The target is a PBP superfamily domain protein from Pelotomaculum.

Target sequence: MLVNLVYREQGLILGEGNPKNIRSLEDLARPGLTFVNRQRGSGTRILLDYRLAELGVDTDIIHGYDHEEYTHMAVAAAVKAGAADVGLGIRAAAQALGLKYIGIAQERYDLCIPAEYFDTPYIQRLLEVVSLYDLRDCGKVMWQS

Starting antibody Fv, numbered sequentially along each chain: VH: QVQLVQSGAEVKKPGSSVKVSCKASGGSSRLGTISWVRQAPGQGLEWMGWILASVGRTNYAQKFQGRVIITADESSNTAYMELNSLKSEDTAVYYCAKTPTPSETPDGVFPRGAFGIWGQGTMVTVSS VL: DIVLTQTPLSLPVSLGDQASISCRSSQSVVDKKGNTYLHWYLQKPGQSPKLLIYKVSNRLSGVPDRFSGSGSGTDFTLKISRVEAEDLGVYFCSQLGKDMRVTFGAGTKLELK

In silico complex, binder last:
Amino acid sequence: MLVNLVYREQGLILGEGNPKNIRSLEDLARPGLTFVNRQRGSGTRILLDYRLAELGVDTDIIHGYDHEEYTHMAVAAAVKAGAADVGLGIRAAAQALGLKYIGIAQERYDLCIPAEYFDTPYIQRLLEVVSLYDLRDCGKVMWQS
Amino acid sequence: QVQLVQSGAEVKKPGSSVKVSCKASGGSSRLGTISWVRQAPGQGLEWMGWILASVGRTNYAQKFQGRVIITADESSNTAYMELNSLKSEDTAVYYCAKTPTPSETPDGVFPRGAFGIWGQGTMVTVSS
Amino acid sequence: DIVLTQTPLSLPVSLGDQASISCRSSQSVVDKKGNTYLHWYLQKPGQSPKLLIYKVSNRLSGVPDRFSGSGSGTDFTLKISRVEAEDLGVYFCSQLGKDMRVTFGAGTKLELK
């Protein structure tokens, strides 16, 4: 059973006014753009790498692909300072610095509850307190909670 | 199942041009980055160049720079390779090929830099 | 450009033999992150090439485990532990460089004695 706890929109943080006219992930492959990434292994980075692979975009042609920042705010700061034209991050980080933003996916944080524990009093009591309760099946992968 | 389907065989005279098409079909397939590779009769494989269809960015092998033009049409999901000033040495089978995306592989892997999906090939014969 | 030299160019075998094919690059094909984009293909007569192994040693799904790839730096090997009739054809190595250029080896023909 999956219980969705929070959504965070993932996307591209752009300079004020979007001066390079960036409209999609494929645009990261345009010559003359400098990109700043999140650290390898972050949820945001994993999503980016998957989406680029699905679009057939080889990351070696993206200038700045290896430049990593370890927080969303650090990415936003690099774009604000003009060190990069575009960075990978969340809407909230772009908004905090007055930057433009293009969403590319929502990052979900789910609670995966083993089926044998779902109906226990402790778990049901937890679910009653959660304001964004949403019931789903963990069918592909069984994770310990 | 993604397929790359190429145009039919062509017979050309020296000095002319040929334009071979490569259409991606099946499932929710997209061109992505398409490479062109040729093979003269009894010979090995020779990479000619690639195009990233979405932005029109190209990279050509030095040998073909100035003679090859690779283009793509996203609306028809088709890539093209045009070879100009044909010579008898250009007689070959011309392939389009791509790296499969994770959705295009049975186990969800991304074999980056490898050509897992190939067109059927187009024979181009250059003779007088 | 990076040149890939395959040896031997022709490899006569009997069914059930072990086969070994070499691919040597003119310079290191290992990138600064330690990735090596060296790949192996089989082309049967009248067919398009088929990817077998990517990044030196990773078998694509559906490729039998009798195929194994190994190597580092400039020296790479494809081994077939027990050759079957379906394994006959021409094997190519390839590499993807930092300049996003691809080169192929000249091929090794695996054929019956």

All structures and binding effects described here are computed predictions rather than experimental measurements.

The first step is heavy R57L, in CDR-H2. Arg57 hydrogen-bonds to the backbone of target Ala29 and Ile61 and also rests against Ile61. The variant is predicted to bind far worse than the starting design, which remains the parent. No reliable binding arrangement emerges. Leucine offers a nonpolar surface but no side-chain hydrogen-bond donor, so the lost bonds to the target backbone are the likely cause.

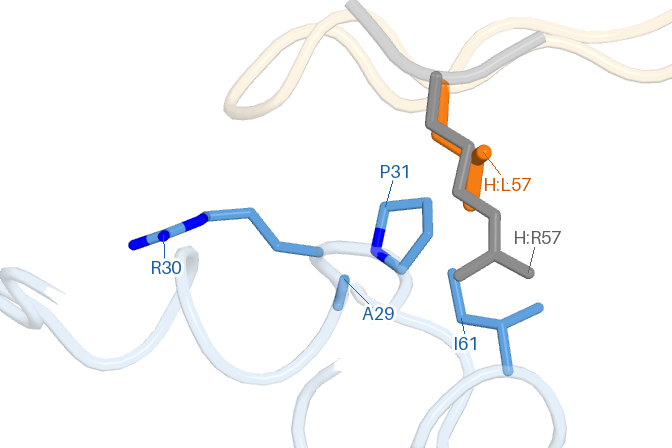
Heavy R57L on the parent pose near target Ala29, Arg30, Pro31 and Ile61, with the old side chain gray, the new one orange and target residues blue. Only one of the repeated predictions is pictured each time, with dashes for its possible hydrogen bonds; the discussion ignores those that don't recur across predictions.

Heavy F110Y adds a hydroxyl to a CDR-H3 ring that lies against Ala53, in a helix of the target. Predicted binding is stronger, and this variant becomes the parent. Tyr110 meets the same alanine and gains no other partner, so the contacts do not explain the improvement. A more polar side chain may simply suit these surroundings.

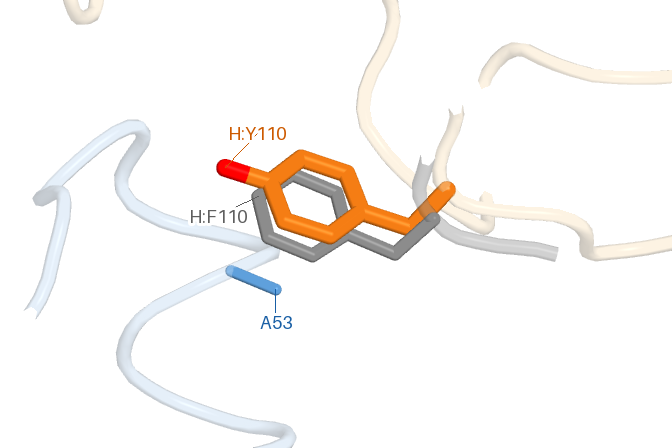
Heavy F110Y beside target Ala53.

Also in CDR-H3, heavy P102H replaces a proline that sits against target Tyr50, Ala53 and Glu54. Predicted affinity decreases sharply, and the parent is retained. The complex cannot be modelled with confidence. Proline is compact and restricts the backbone, whereas histidine is larger, polar and less constraining, so the replacement may disturb both the shape of the loop and its fit to the helix.

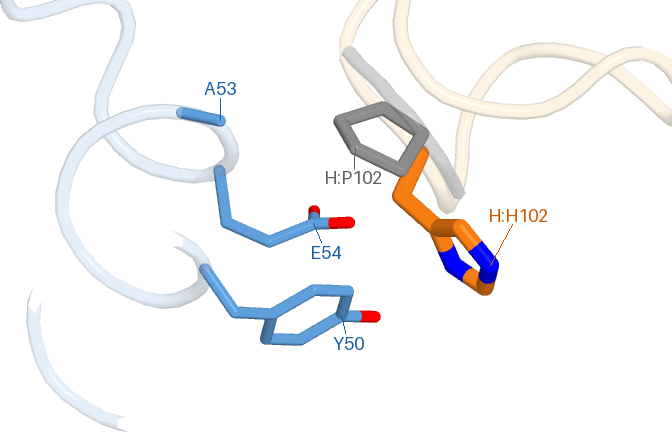
Heavy P102H on the parent pose, with target Tyr50, Ala53 and Glu54.

Heavy S103G removes the side chain of the neighboring residue. Ser103 hydrogen-bonds to target Glu54 through both its backbone and its hydroxyl. The replacement is predicted to be strongly deleterious and is dropped. The variant has no dependable pose. Glycine keeps a backbone amide, which suggests that the amide alone is insufficient without the hydroxyl, although added loop flexibility could also contribute.

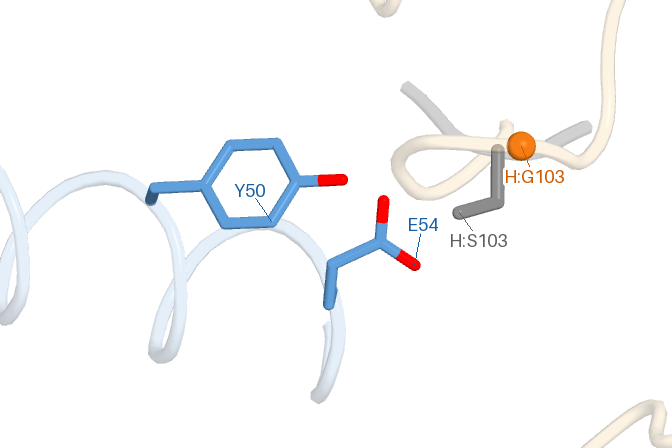
Heavy S103G on the parent pose, with target Tyr50 and Glu54.

Farther along CDR-H3, heavy R112G removes an arginine that forms salt bridges with Asp58 and Asp60 in a target loop. This variant scores far below the parent in the predictions and is set aside. Its placement on the target is uncertain. Closely spaced carboxylates are natural partners for a guanidinium group, and glycine probably fails because it supplies neither the charge nor the reach to engage them.

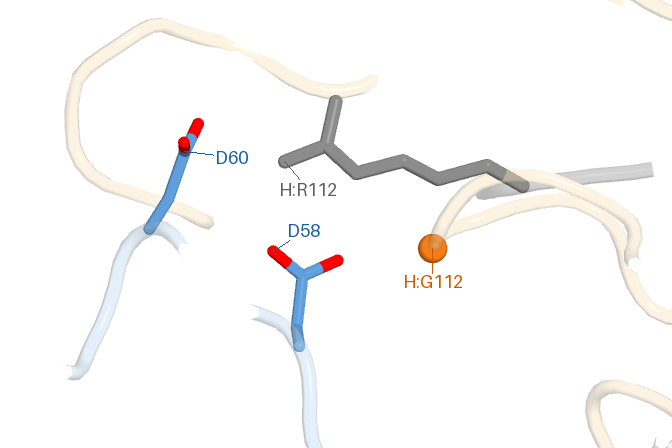
Heavy R112G on the parent pose, with target Asp58 and Asp60.

Light K33H alters CDR-L1, where Lys33 forms a salt bridge with target Asp66 but also lies near the like-charged target Arg40. Predicted binding is much weaker, so lysine stays. No well-defined complex is obtained. Histidine is shorter and mostly uncharged at neutral pH, and losing the attraction to Asp66 apparently outweighs any relief from repulsion by Arg40.

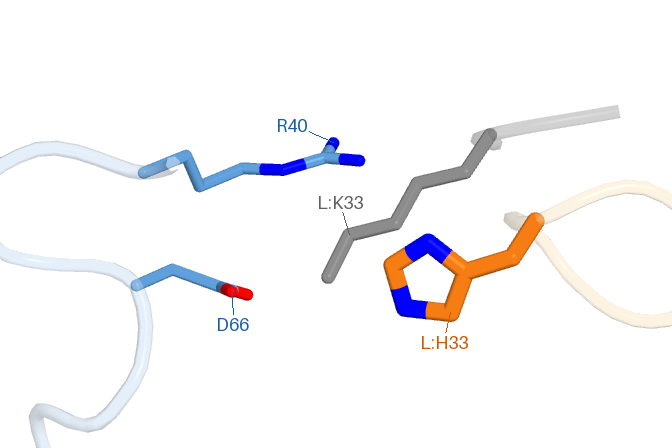
Light K33H with target Arg40 and Asp66.

Heavy V55I lengthens a CDR-H2 side chain that touches target Glu26 and Arg30. The variant is predicted to bind better and takes over as the parent. Ile55 keeps those contacts and extends to target Ala29, while heavy Arg57 loses its nonpolar contact with target Ile61. Isoleucine preserves the branching of valine and adds one carbon, which probably covers the end of this short target helix more completely.

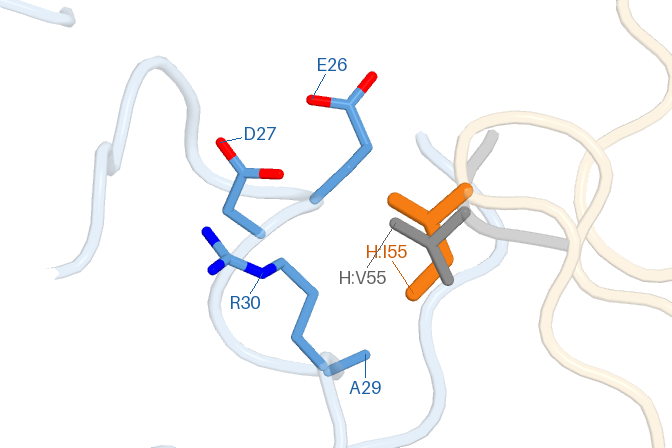
Heavy V55I among target Glu26, Asp27, Ala29 and Arg30.

Light V102I makes the same chemical change in CDR-L3, at a residue with no persistent contact with the target. The replacement is predicted to be neutral and is not carried forward. Ile102 likewise makes no lasting contact, so the extra carbon presumably has no target surface to cover.

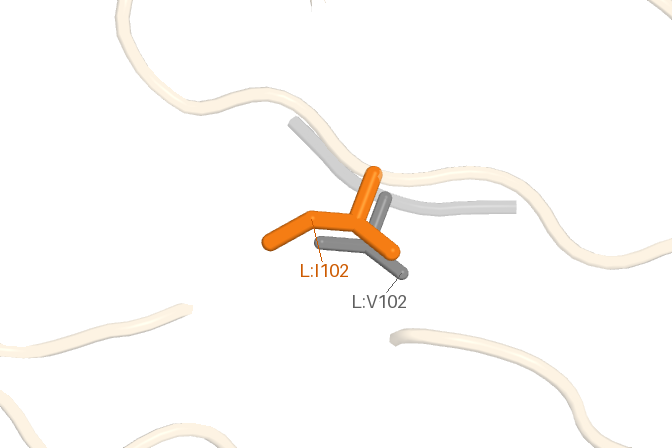
Light V102I, with no target residue near enough to be shown.

Heavy S103L puts a larger, nonpolar side chain in place of the serine that hydrogen-bonds to target Glu54. Predicted affinity decreases steeply, leaving the parent unchanged. The model does not settle on a convincing pose. Leucine and glycine differ greatly in size, but both lack a hydroxyl, which strengthens the inference that the side-chain bond to the glutamate matters.

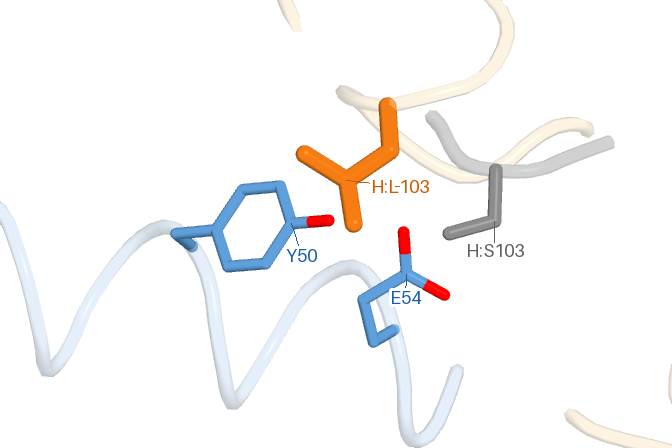
Heavy S103L on the parent pose, with target Tyr50 and Glu54.

Light L96R introduces a positive charge into CDR-L3, where Leu96 has no consistent target partner. Predicted affinity increases, and the variant is adopted as the parent. Arg96 forms salt bridges with target Asp58 and Asp60, the acids already engaged by heavy Arg112.

Other contacts shift as well. Heavy Arg112 gains a hydrogen bond to target Thr59, while light Lys33 gains a salt bridge to target Asp60 and is no longer close to the like-charged target Arg45. Light Asp31 comes near target Asp60, a potentially repulsive pairing. The net benefit probably arises because a long, basic side chain reaches an acidic loop that leucine leaves untouched.

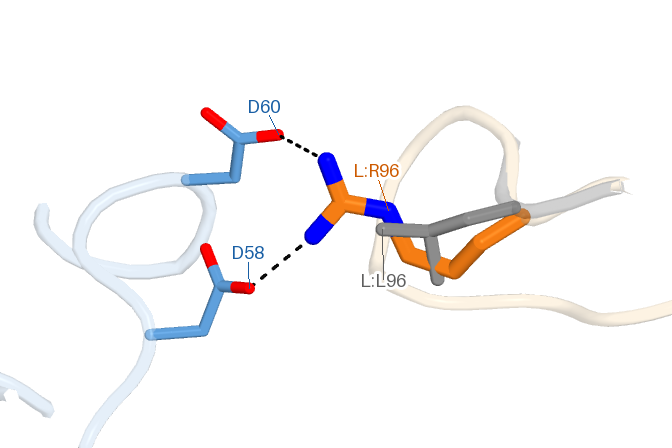
Light L96R with target Asp58 and Asp60.

Heavy Y110R exchanges the aromatic ring lying against target Ala53 for a flexible, positively charged side chain. Predicted binding is essentially unchanged, and tyrosine is kept. Arg110 still touches Ala53 but forms no salt bridge. A ring therefore seems unnecessary here, and added positive charge appears to offer little without an acidic partner.

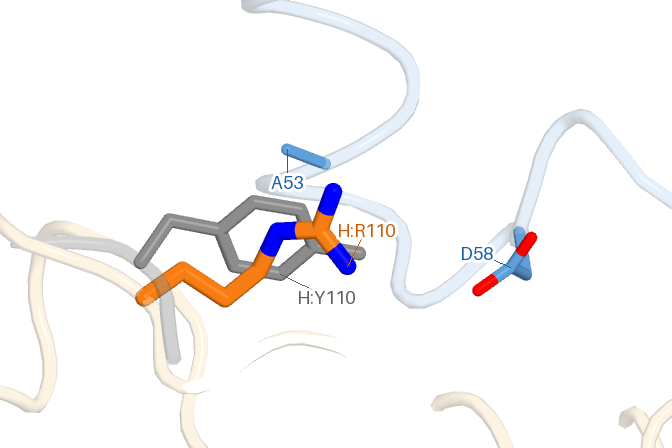
Heavy Y110R with target Ala53 and Asp58.

Heavy P102V places a small, branched side chain where proline contacts target Tyr50, Ala53 and Glu54. The variant is predicted to bind worse than the parent and is discarded. Val102 keeps the same partners, but contacts are lost elsewhere. Heavy Thr101 loses its contact with target Ala53 and its hydrogen bond to target Glu54, and heavy Leu52 parts from target Val57. Together with the histidine result, this suggests that proline holds the loop in a shape that positions nearby residues, a role that similar size and hydrophobicity cannot fill.

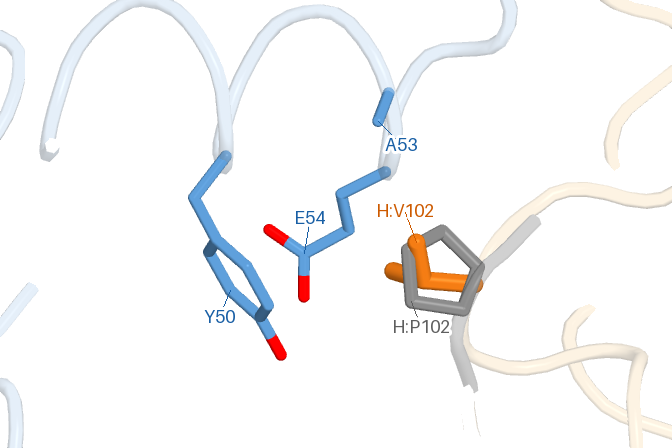
Heavy P102V against target Tyr50, Ala53 and Glu54.

Heavy S103I replaces the serine bonded to target Glu54 with a nonpolar residue that branches close to the backbone. The replacement is predicted to be severely deleterious, and the parent stands. Ile103 touches target Tyr50, but the hydrogen bonds to Glu54 are gone, and heavy Thr101 loses its hold on both Ala53 and Glu54. The new nonpolar contact appears to be a poor substitute for the polar network around the glutamate, consistent with the glycine and leucine results.

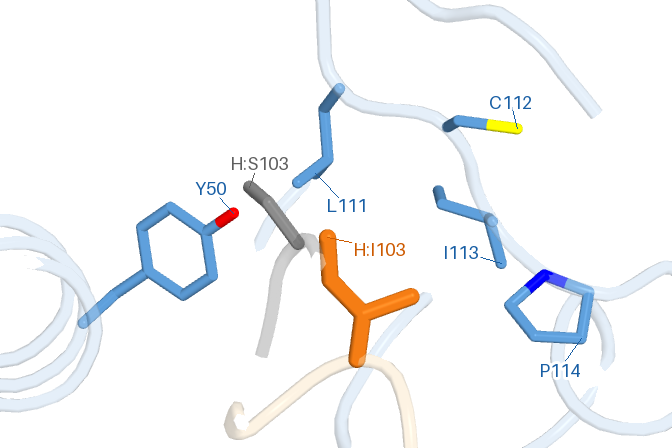
Heavy S103I with the parent binder laid onto the variant's pose, near target Tyr50, Leu111, Cys112, Ile113 and Pro114.

In heavy Y110H, a smaller polar ring replaces the tyrosine that rests on target Ala53. The variant scores about level with the parent in the predictions and is not adopted. His110 maintains the alanine contact. Tyrosine, arginine and histidine all carry polar groups that phenylalanine lacks, which may be relevant, although the contacts show no distinction among them.

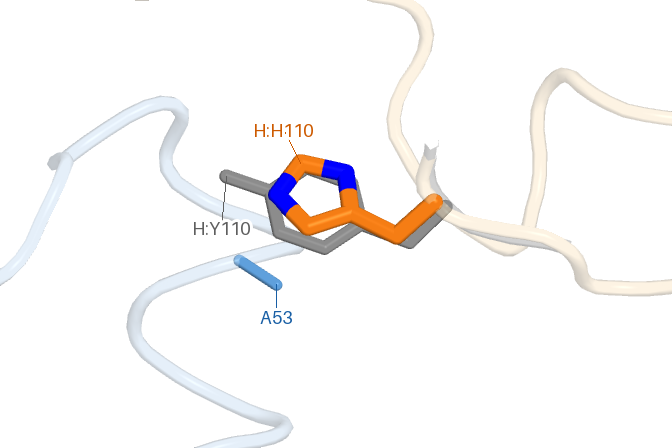
Heavy Y110H beside target Ala53.

Heavy T33N changes a CDR-H1 residue that hydrogen-bonds to the backbone of target Gly56. This replacement is predicted to be roughly neutral, so threonine remains. Asn33 only grazes Gly56, and the hydrogen bond is no longer seen. That bond may contribute little, or the slight remaining contact may compensate for it.

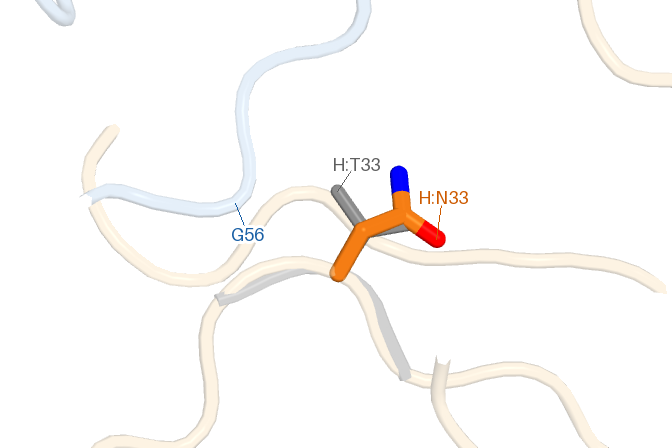
Heavy T33N beside target Gly56.

Heavy R57D reverses the charge of the CDR-H2 arginine, which in the current parent hydrogen-bonds to the backbone of target Ala29 and Ile61 and lies against target Pro31. The variant is predicted to bind much worse and is rejected. Its binding geometry cannot be assigned reliably. Aspartate is short and, like leucine, has no side-chain donor for backbone carbonyls, which probably explains both results. Its negative charge may be a further liability on this acidic surface.

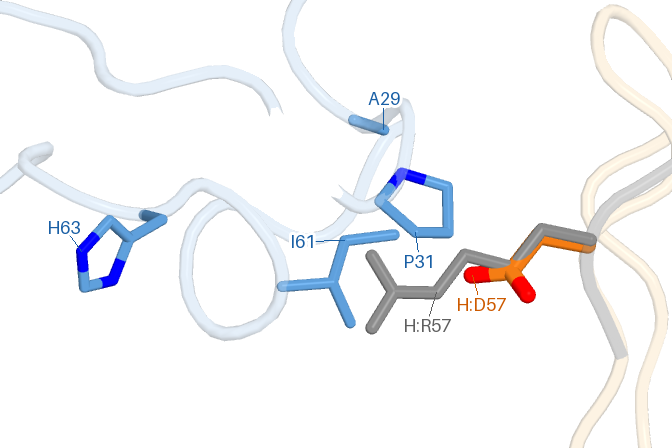
Heavy R57D on the parent pose, with target Ala29, Pro31, Ile61 and His63.

The best design overall combines heavy F110Y+V55I with light L96R. It is predicted to bind far better than the starting design, and its interface is modelled with confidence.

Final sequence: VH: QVQLVQSGAEVKKPGSSVKVSCKASGGSSRLGTISWVRQAPGQGLEWMGWILASIGRTNYAQKFQGRVIITADESSNTAYMELNSLKSEDTAVYYCAKTPTPSETPDGVYPRGAFGIWGQGTMVTVSS VL: DIVLTQTPLSLPVSLGDQASISCRSSQSVVDKKGNTYLHWYLQKPGQSPKLLIYKVSNRLSGVPDRFSGSGSGTDFTLKISRVEAEDLGVYFCSQRGKDMRVTFGAGTKLELK

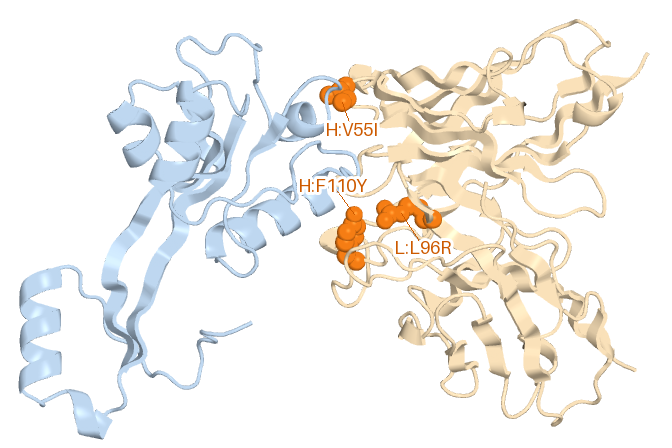
The complete final complex, with the target pale blue, the binder pale orange and side chains that differ from the start shown as orange spheres.

For this target, the predictions favor basic side chains that reach its acidic loop residues. Heavy Arg112 and light Arg96 pair with target Asp58 and Asp60, and light Lys33 pairs with Asp60 and Asp66. The target helix bearing Tyr50, Ala53 and Glu54 is best met by a rigid proline at heavy 102, flanked by the small hydroxyl side chains of Thr101 and Ser103, which bond to the glutamate. Around target Glu26, Ala29 and Arg30, the models prefer isoleucine to valine at heavy 55, together with a long hydrogen-bond donor, arginine, at heavy 57 to engage the backbone of target Ala29 and Ile61.

Heavy 110 is more permissive: tyrosine is favored over phenylalanine, and arginine or histidine does about as well as tyrosine. Heavy 33 tolerates asparagine, and extra bulk at light 102 brings no predicted gain. The changes to avoid, according to the predictions, are removing or reversing the positive charge at heavy 57, removing it at heavy 112 or light 33, replacing heavy Pro102, and giving up the hydroxyl of heavy Ser103.